# Nanobody variants against UPF0201 protein Cmaq_2000

The target is UPF0201 protein Cmaq_2000 from Thermoproteaceae.

Target sequence: MLGEVEVEVYAEVKPTESEVKVKRAVLNIIELDELEVIDVNGVKYIHGKARGLSYLSRIRDLIRRERIRDTARDLLNHSVVGDEVVINVNKQAAYVGVLSFAMGEVESPLGPITIRIKSSNPQQLIMWLTSG

Starting nanobody, numbered sequentially: QVQLVESGGALVQPGGSLRLSCAASGFISDILQERWYRQAPGKEREWVAGIDVDDGDTSYEDSVEGRFTISRDDARNTVYLQMNSLKPEDTAVYYCTKLIEVGNSGLYKLYWGQGTQVTVSS

In silico complex, binder last:
């Protein structure tokens, strides 16, 4: 039985990018309670927060619709850090509503959208996200 | 303070139609997205439809696509959900949400209405 989850999202806004488009890319992938633009030492980020499993329903739906359940399960199982599941997705794909996992900066030259999900049971969360 | 108020929920027969509306009161500097959610008894709240305020792009949950239409009135900051071909499984409390900038702060928060009951029954 899954408990409540806490979600944080970060996406860098490169100097050559539109703030509005990066916000849109984030919101296409995940629902949020709060969203803001923050500046950390001169670097802009879209920062978002949410609390609740229902906020992950969009990601779950995208995994199912894109028919990537097995690939996502394998990737996510290797993306657990402590009590968190860390998900990196391609920002450009997200802008057009497509969930595409990013494998570091090389596969996402404008930087990924990073989603950190704190859960009391990360393995159960991954199974829920990748089932249907 | 921003408050969202839904209206239009009712009891209808299967195959019927309803139009829900959601108006906002108070000062609004910017809205990014507007969405409809629903929650049936004993179930988790689920997303139904969304509209991006910047370009009017719409999206729908699979079970309602083709039957429901989300739209907005820019002048009144009012979002609508036109529901056609209603089925008993559409019975739920429907909530609107708006992701609204707090003042001119650059911080957006999700605001929820109190909900409106839709019941589809003979």
């Amino acid at each position: 039985m899954l408990g409540e989850v806490e979600v944080e999202v970060y996406a860098e806004v490169k100097p050559t990018e539109s703030e509005v488009k990066v916000k849109r890319a984030v919101l296409n992938i995940i629902e949020l309670d709060e969203l803001e633009v923050i500046d950390v030492n001169g670097v802009k980020y879209i920062h978002g927060k949410a609390r609740g499993l229902s906020y992950l329903s969009r990601i779950r739906d995208l995994i199912r619709r894109e028919r990537i359940r097995d690939t996502a399960r394998d990737l996510l199982n290797h993306s657990v850090v402590g009590d968190e599941v860390v998900i990196n997705v391609n920002k450009q794909a997200a802008y057009v509503g497509v969930l595409s996992f990013a494998m570091g900066e090389v596969e996402s030259p404008l930087g990924p959208i990073t989603i950190r999900i704190k859960s009391s049971n990360p393995q159960q969360l991954i199974m829920w996200l990748t089932s249907g | 303070q921003v408050q969202l108020v839904e209206s239009g929920g009712a009891l209808v027969q299967p195959g019927g139609s309803l139009r829900l509306s959601c108006a906002a009161s108070g000062f609004i500097s910017d809205i990014l997205q507007e969405r409809w959610y629903r929650q049936a008894p004993g179930k988790e709240r689920e997303w139904v439809a969304g509209i991006d305020v910047d370009d009017g792009d719409t999206s729908y949950e699979d079970s309602v696509e083709g039957r429901f239409t989300i739209s907005r009135d820019d002048a009144r900051n009012t979002v609508y959900l036109q529901m056609n071909s209603l089925k008993p499984e559409d019975t739920a409390v429907y909530y609107c949400t708006k992701l609204i900038e707090v003042g001119n702060s650059g911080l957006y928060k999700l605001y929820w209405g109190q909900g409106t009951q839709v019941t589809v029954s003979s």

All structures and binding effects here are computed predictions, not experimental measurements.

## 1. Y108L

What is the predicted consequence of the binder mutation Y108L for target engagement?

Probably much weaker engagement, so the starting design remains the template, the best design so far. Its Tyr108, in CDR3, rests against target Leu35, and their backbones share a hydrogen bond. With leucine, no reliable binding arrangement emerges. Leucine has the same backbone groups, which suggests that the tyrosine side chain helps hold this pairing in place.

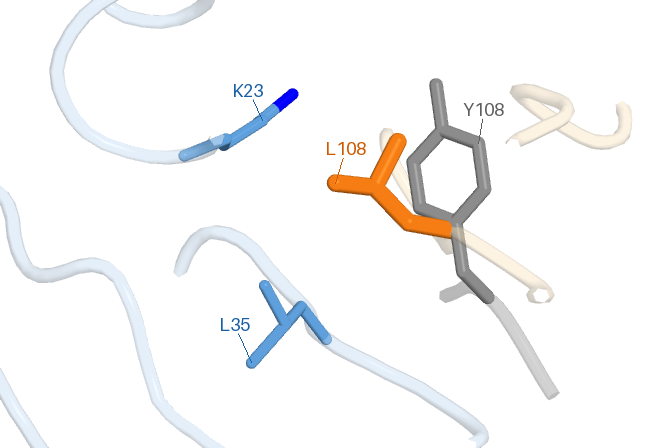
Y108L is shown near target Lys23 and Leu35, with the old side chain gray, the new one orange and target residues blue. These views use one predicted model apiece and draw its polar contacts as dashes; some don't hold up in repeat predictions, and the text doesn't count them.

## 2. K109S

Should K109S be considered a gain-of-binding variant?

No, it is predicted to lose a great deal of binding. Lys109 in CDR3 lies against Glu34 on a target strand, whereas the serine candidate cannot be placed with confidence. A long, positive side chain may suit this acidic stretch of the target.

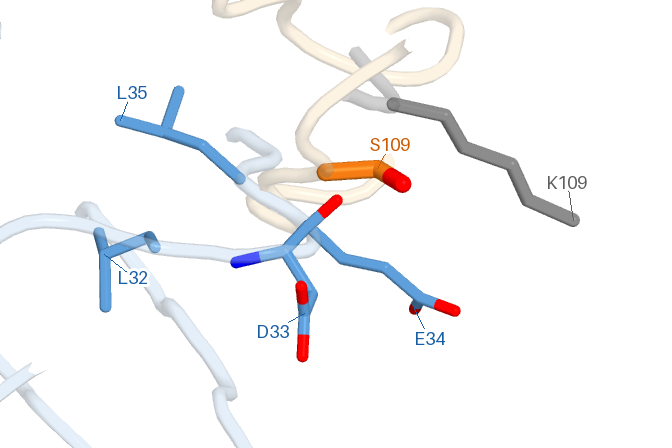
K109S is overlaid on the template's pose beside target Leu32, Asp33, Glu34 and Leu35.

## 3. L107N

Would L107N disrupt binding to the target?

No, predicted binding looks undisturbed. Asparagine meets target Glu36 just as the CDR3 leucine does. Binder Leu110 gains contact with target Leu32, and binder Trp112 touches and hydrogen-bonds to target Tyr55, while binder Lys109 loses contact with target Glu34. These changes may offset one another, and the template keeps Leu107.

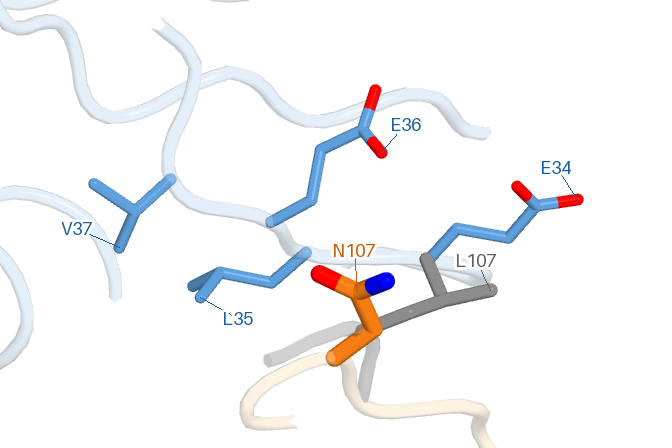
L107N appears with target Glu34, Leu35, Glu36 and Val37.

## 4. L110I

Does L110I push the binder's affinity up or down?

Far down, in the prediction. Leu110 in CDR3 forms a backbone hydrogen bond with target Asp33 and nestles against both that residue and target Tyr55. The isoleucine candidate finds no dependable pose. Since the two side chains match in size, branching next to the backbone may be what spoils the fit.

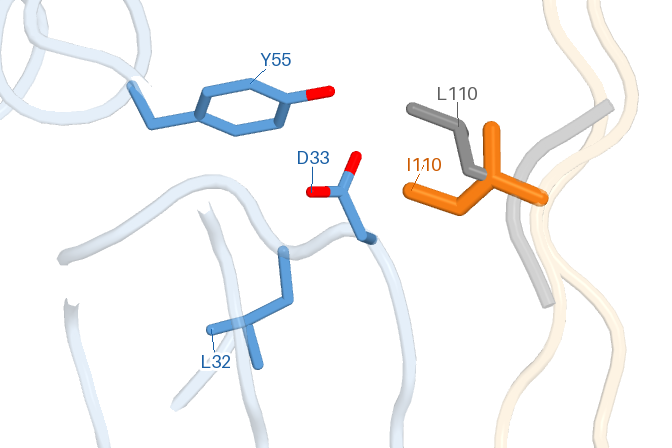
L110I is laid onto the template's pose near target Leu32, Asp33 and Tyr55.

## 5. Y108F

Is the Y108F variant expected to bind less or more avidly than the template?

Much less avidly. Phenylalanine preserves both the backbone hydrogen bond and the packing with target Leu35, and the only loss is the packing of binder Tyr37 against target Glu31. The comparison points to the tyrosine hydroxyl as important, although the contacts do not explain so large a drop.

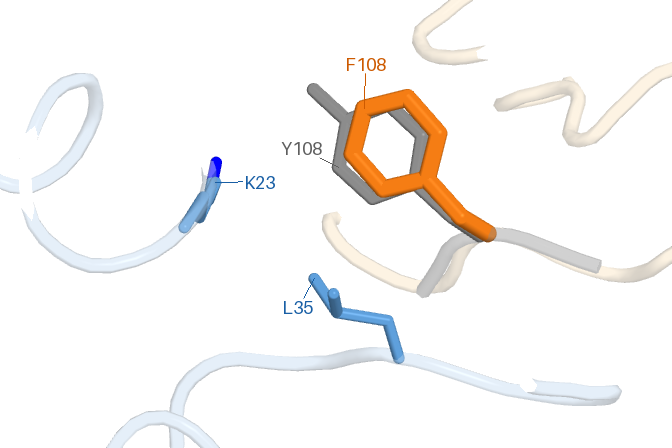
Y108F is shown beside target Lys23 and Leu35.

## 6. R35W

Where does R35W stand relative to the template in predicted binding?

Far behind it. Arg35 in CDR1 lies against Glu31 in a target loop, and with tryptophan the complex becomes uncertain. Losing a positive charge beside the glutamate could be responsible, as could the bulk of a rigid ring.

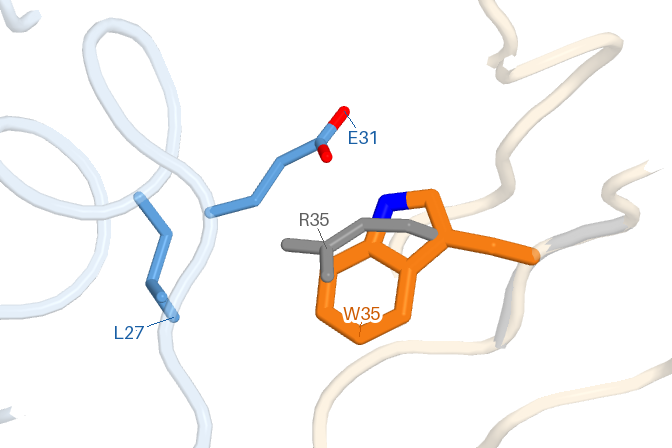
R35W is superimposed on the template's pose with target Leu27 and Glu31.

## 7. K109N

What should K109N do to target engagement?

It is predicted to weaken engagement sharply. The template's Lys109 contacts target Glu34, but asparagine, like serine, leaves the binder without a convincing placement. Polarity alone seems insufficient. Because candidate 3 loses that contact at no apparent cost, lysine's general attraction to the acidic strand may matter more than direct packing.

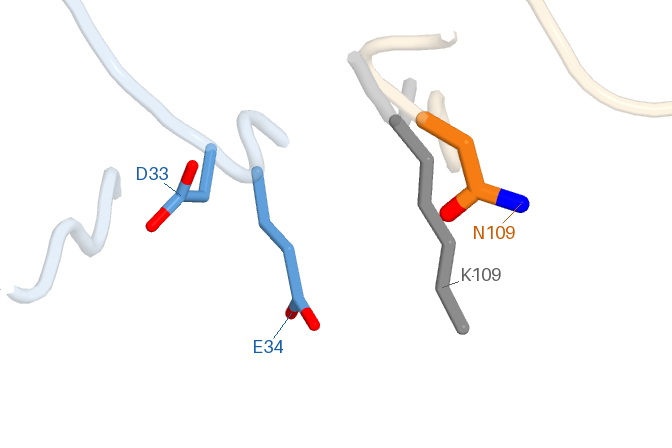
K109N is overlaid on the template's pose next to target Asp33 and Glu34.

## 8. V102E

Does V102E count as a gain-of-binding variant?

No, its computed effect is about neutral. Neither valine nor glutamate at this CDR3 position keeps a steady contact with the target, which probably explains why the added charge matters little. The template retains Val102.

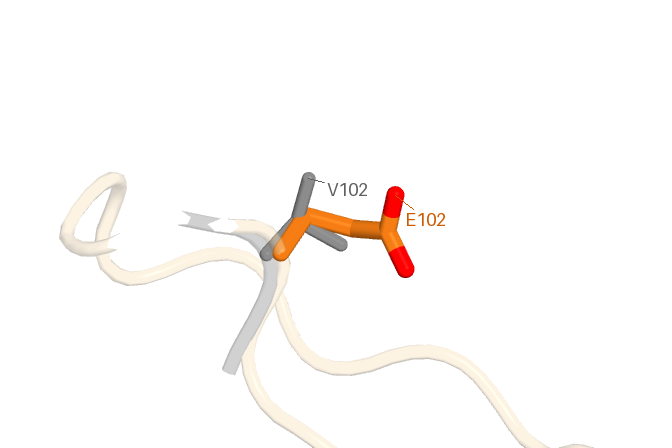
V102E is shown with no target residue close enough to be drawn.

## 9. Y108H

Would Y108H interfere with binding to the target?

Yes, modelled binding is severely disrupted. Binder Tyr108 pairs with target Leu35, while the histidine candidate has no well-defined pose. Histidine offers a ring and polar atoms, but apparently cannot reproduce tyrosine's size and geometry.

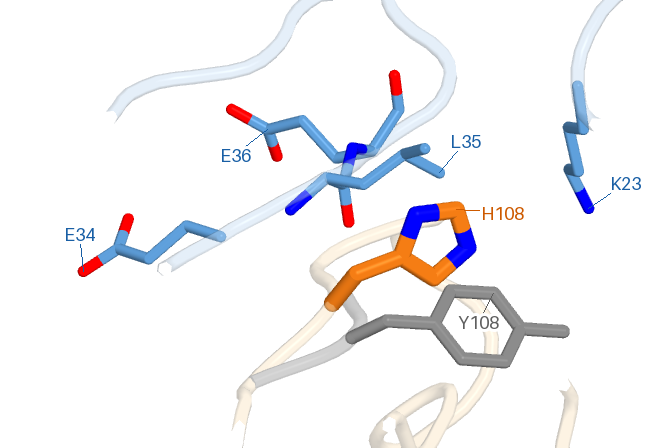
Y108H is laid onto the template's pose near target Lys23, Glu34, Leu35 and Glu36.

## 10. Q33V

In which direction does Q33V move the predicted affinity?

Up, and this candidate becomes the template. Both glutamine and valine at this CDR1 position touch Leu27 on a target helix, but nonpolar valine is plausibly the better partner for a leucine. Elsewhere, binder Trp47 gains a backbone hydrogen bond to target Ser57, and binder Leu110 reaches target Leu32. Binder Glu61 also comes near target Asp61, a like-charge approach that the gains seem to outweigh.

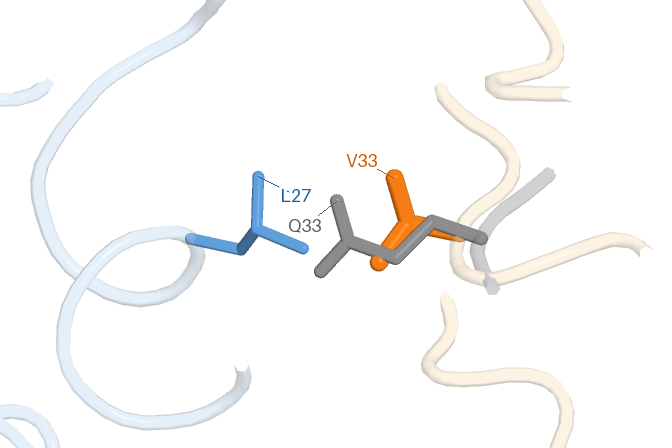
Q33V appears beside target Leu27.

## 11. Y108N

Does Y108N bind less or more avidly than the template, which now carries Val33?

Far less avidly, by prediction. Asparagine keeps the backbone bond and packing with target Leu35, and adds a contact and hydrogen bond with target Lys23. However, the pose shifts: binder Leu32 and Val33 leave target Leu27, and binder Arg35 trades its packing against target Glu31 for target Leu27 and Asn28, hydrogen-bonding to the latter. The new bonds apparently cannot repay the displaced CDR1 contacts.

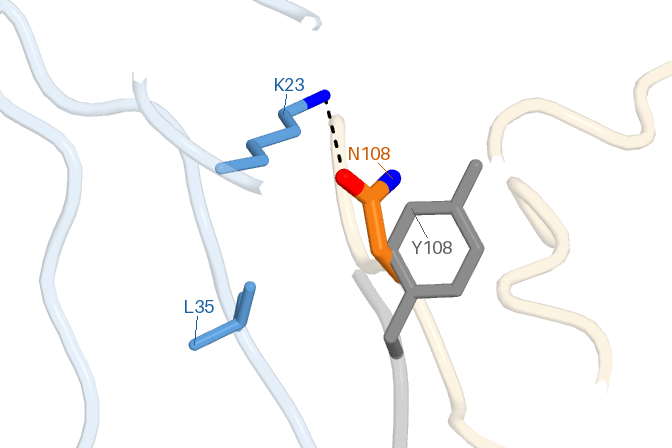
Y108N is shown with target Lys23 and Leu35.

## 12. R35N

Where does the R35N variant rank against the template for binding?

Far behind in the prediction. In this template, Arg35 lies against target Glu31, forms a salt bridge with it and hydrogen-bonds to the backbone of target Leu27. The asparagine candidate yields no trustworthy arrangement. Together with the tryptophan result, this suggests that the site needs arginine's reach and charge.

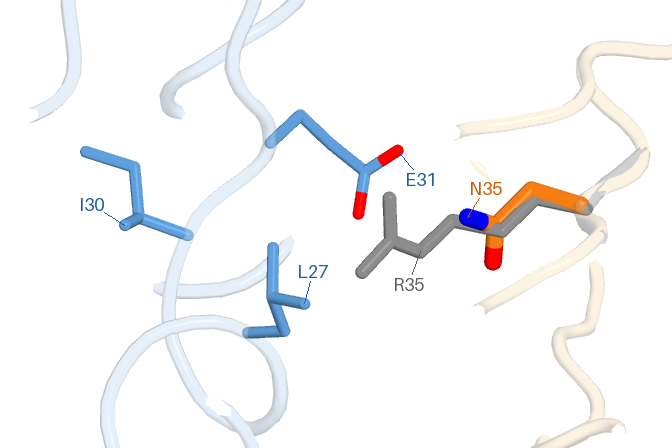
R35N is superimposed on the template's pose beside target Leu27, Ile30 and Glu31.

## 13. L107Y

What consequence is predicted for target engagement with L107Y?

Probably no real change. Tyrosine keeps leucine's contact with target Glu36 and also touches and hydrogen-bonds to target Glu34, which in turn loses its contact with binder Lys109. One partner may simply replace another, and the mutation is not carried forward.

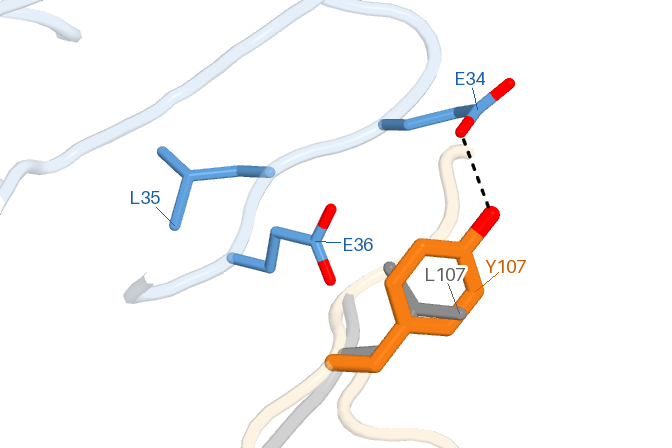
L107Y appears alongside target Glu34, Leu35 and Glu36.

## 14. N104G

Should N104G be classed as a gain-of-binding variant?

No, expected binding is about the same. This CDR3 position makes no lasting target contact as either asparagine or glycine, so removing the side chain seems to cost the interface little. The template keeps Asn104.

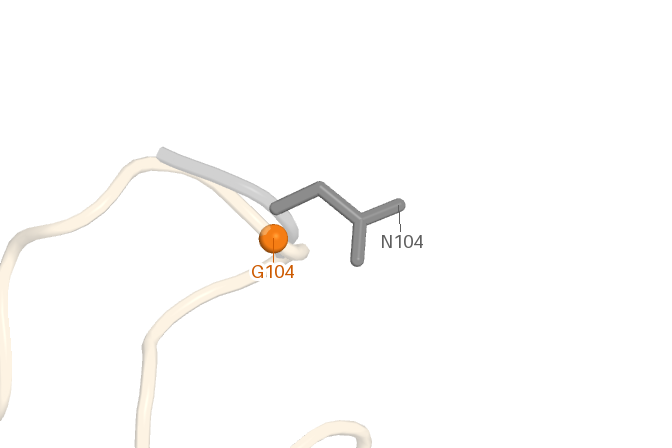
N104G is shown without target residues, as none lies close enough.

## 15. D52F

Would D52F disrupt the binder's hold on the target?

No, it enhances predicted binding and joins Q33V in the template. Asp52 in CDR2 contacts target Arg24 and forms a salt bridge with it. Phenylalanine gives up the bridge but spreads across Arg24, Leu27 and Asn28 on the target helix, while binder Val33 loses contact with that leucine. The broader packing probably outweighs the lost charge, especially as binder Asp54, Asp55 and Asp57 still pair with target Arg24.

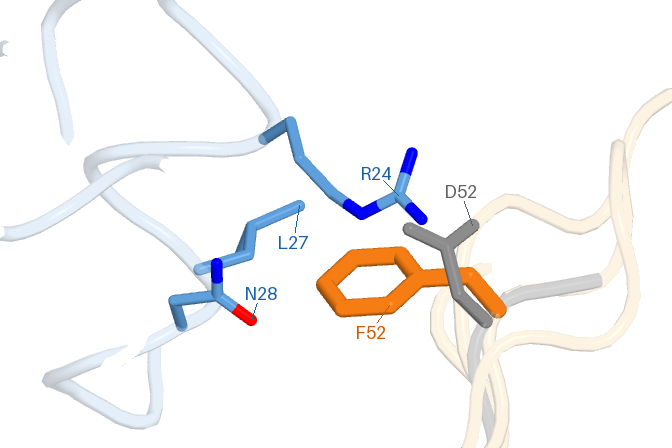
D52F is shown with target Arg24, Leu27 and Asn28.

## 16. G106H

Does G106H raise or lower the computed affinity?

Neither, it seems. Gly106 in CDR3 only grazes target Leu35, Glu36 and Val37. Histidine settles against target Val37 and adds a backbone hydrogen bond to it. The contacts do not explain why this brings no clear benefit, and the template keeps glycine.

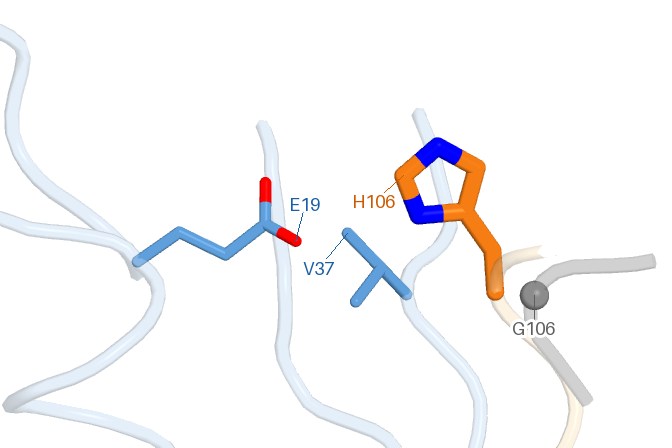
G106H appears near target Glu19 and Val37.

## 17. L107V

Is L107V expected to bind less or more avidly than the template?

About equally avidly, so the mutation is not adopted. Valine touches target Glu36, as leucine, asparagine and tyrosine all do. This binder position appears to ask little of its side chain.

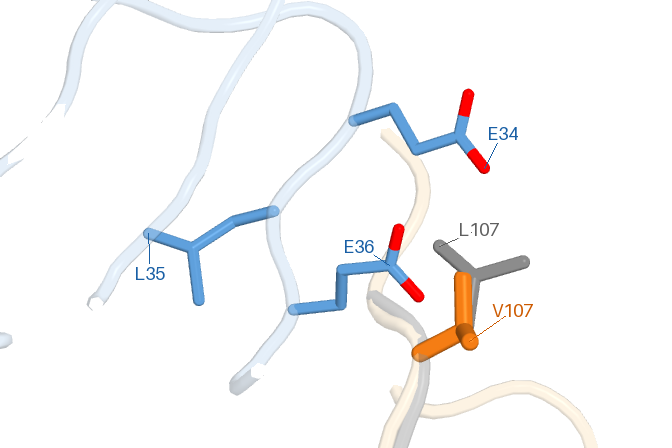
L107V is shown beside target Glu34, Leu35 and Glu36.

## The best design and what the target favors

The best design carries Q33V and D52F. It has a confidently modelled interface and is predicted to bind far better than the starting nanobody.

Final sequence: QVQLVESGGALVQPGGSLRLSCAASGFISDILVERWYRQAPGKEREWVAGIFVDDGDTSYEDSVEGRFTISRDDARNTVYLQMNSLKPEDTAVYYCTKLIEVGNSGLYKLYWGQGTQVTVSS

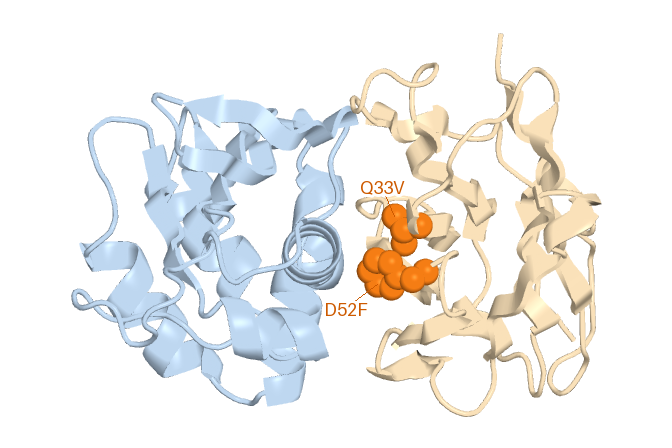
The final complex shows the target in pale blue and the binder in pale orange, with side chains that differ from the start as orange spheres.

The predictions favor a CDR3 that pairs with the target strand, with binder Tyr108 and Leu110 making backbone hydrogen bonds to target Leu35 and Asp33. Side chains matter here too: tyrosine with its hydroxyl at 108, long and positive lysine at 109, and leucine's particular shape at 110. Beside target Glu31, they favor binder Arg35, accompanied by a hydrogen bond from binder Tyr37.

Toward the target helix bearing Leu27, the preference is for nonpolar side chains, a small valine at binder position 33 and an aromatic ring at 52, while the remaining CDR2 aspartates pair with target Arg24. Framework contacts extend the modelled interface, including binder Trp112 with target Tyr55 and binder Asp62 and Glu65 with target Arg65, though no candidate tests them.

The predictions argue against replacing binder residues 35, 108, 109 or 110, even with a relative as close as phenylalanine for tyrosine or isoleucine for leucine. Binder positions 102, 104, 106 and 107 tolerate the mutations tried, but none of those clearly improves predicted binding, even when it adds a hydrogen bond.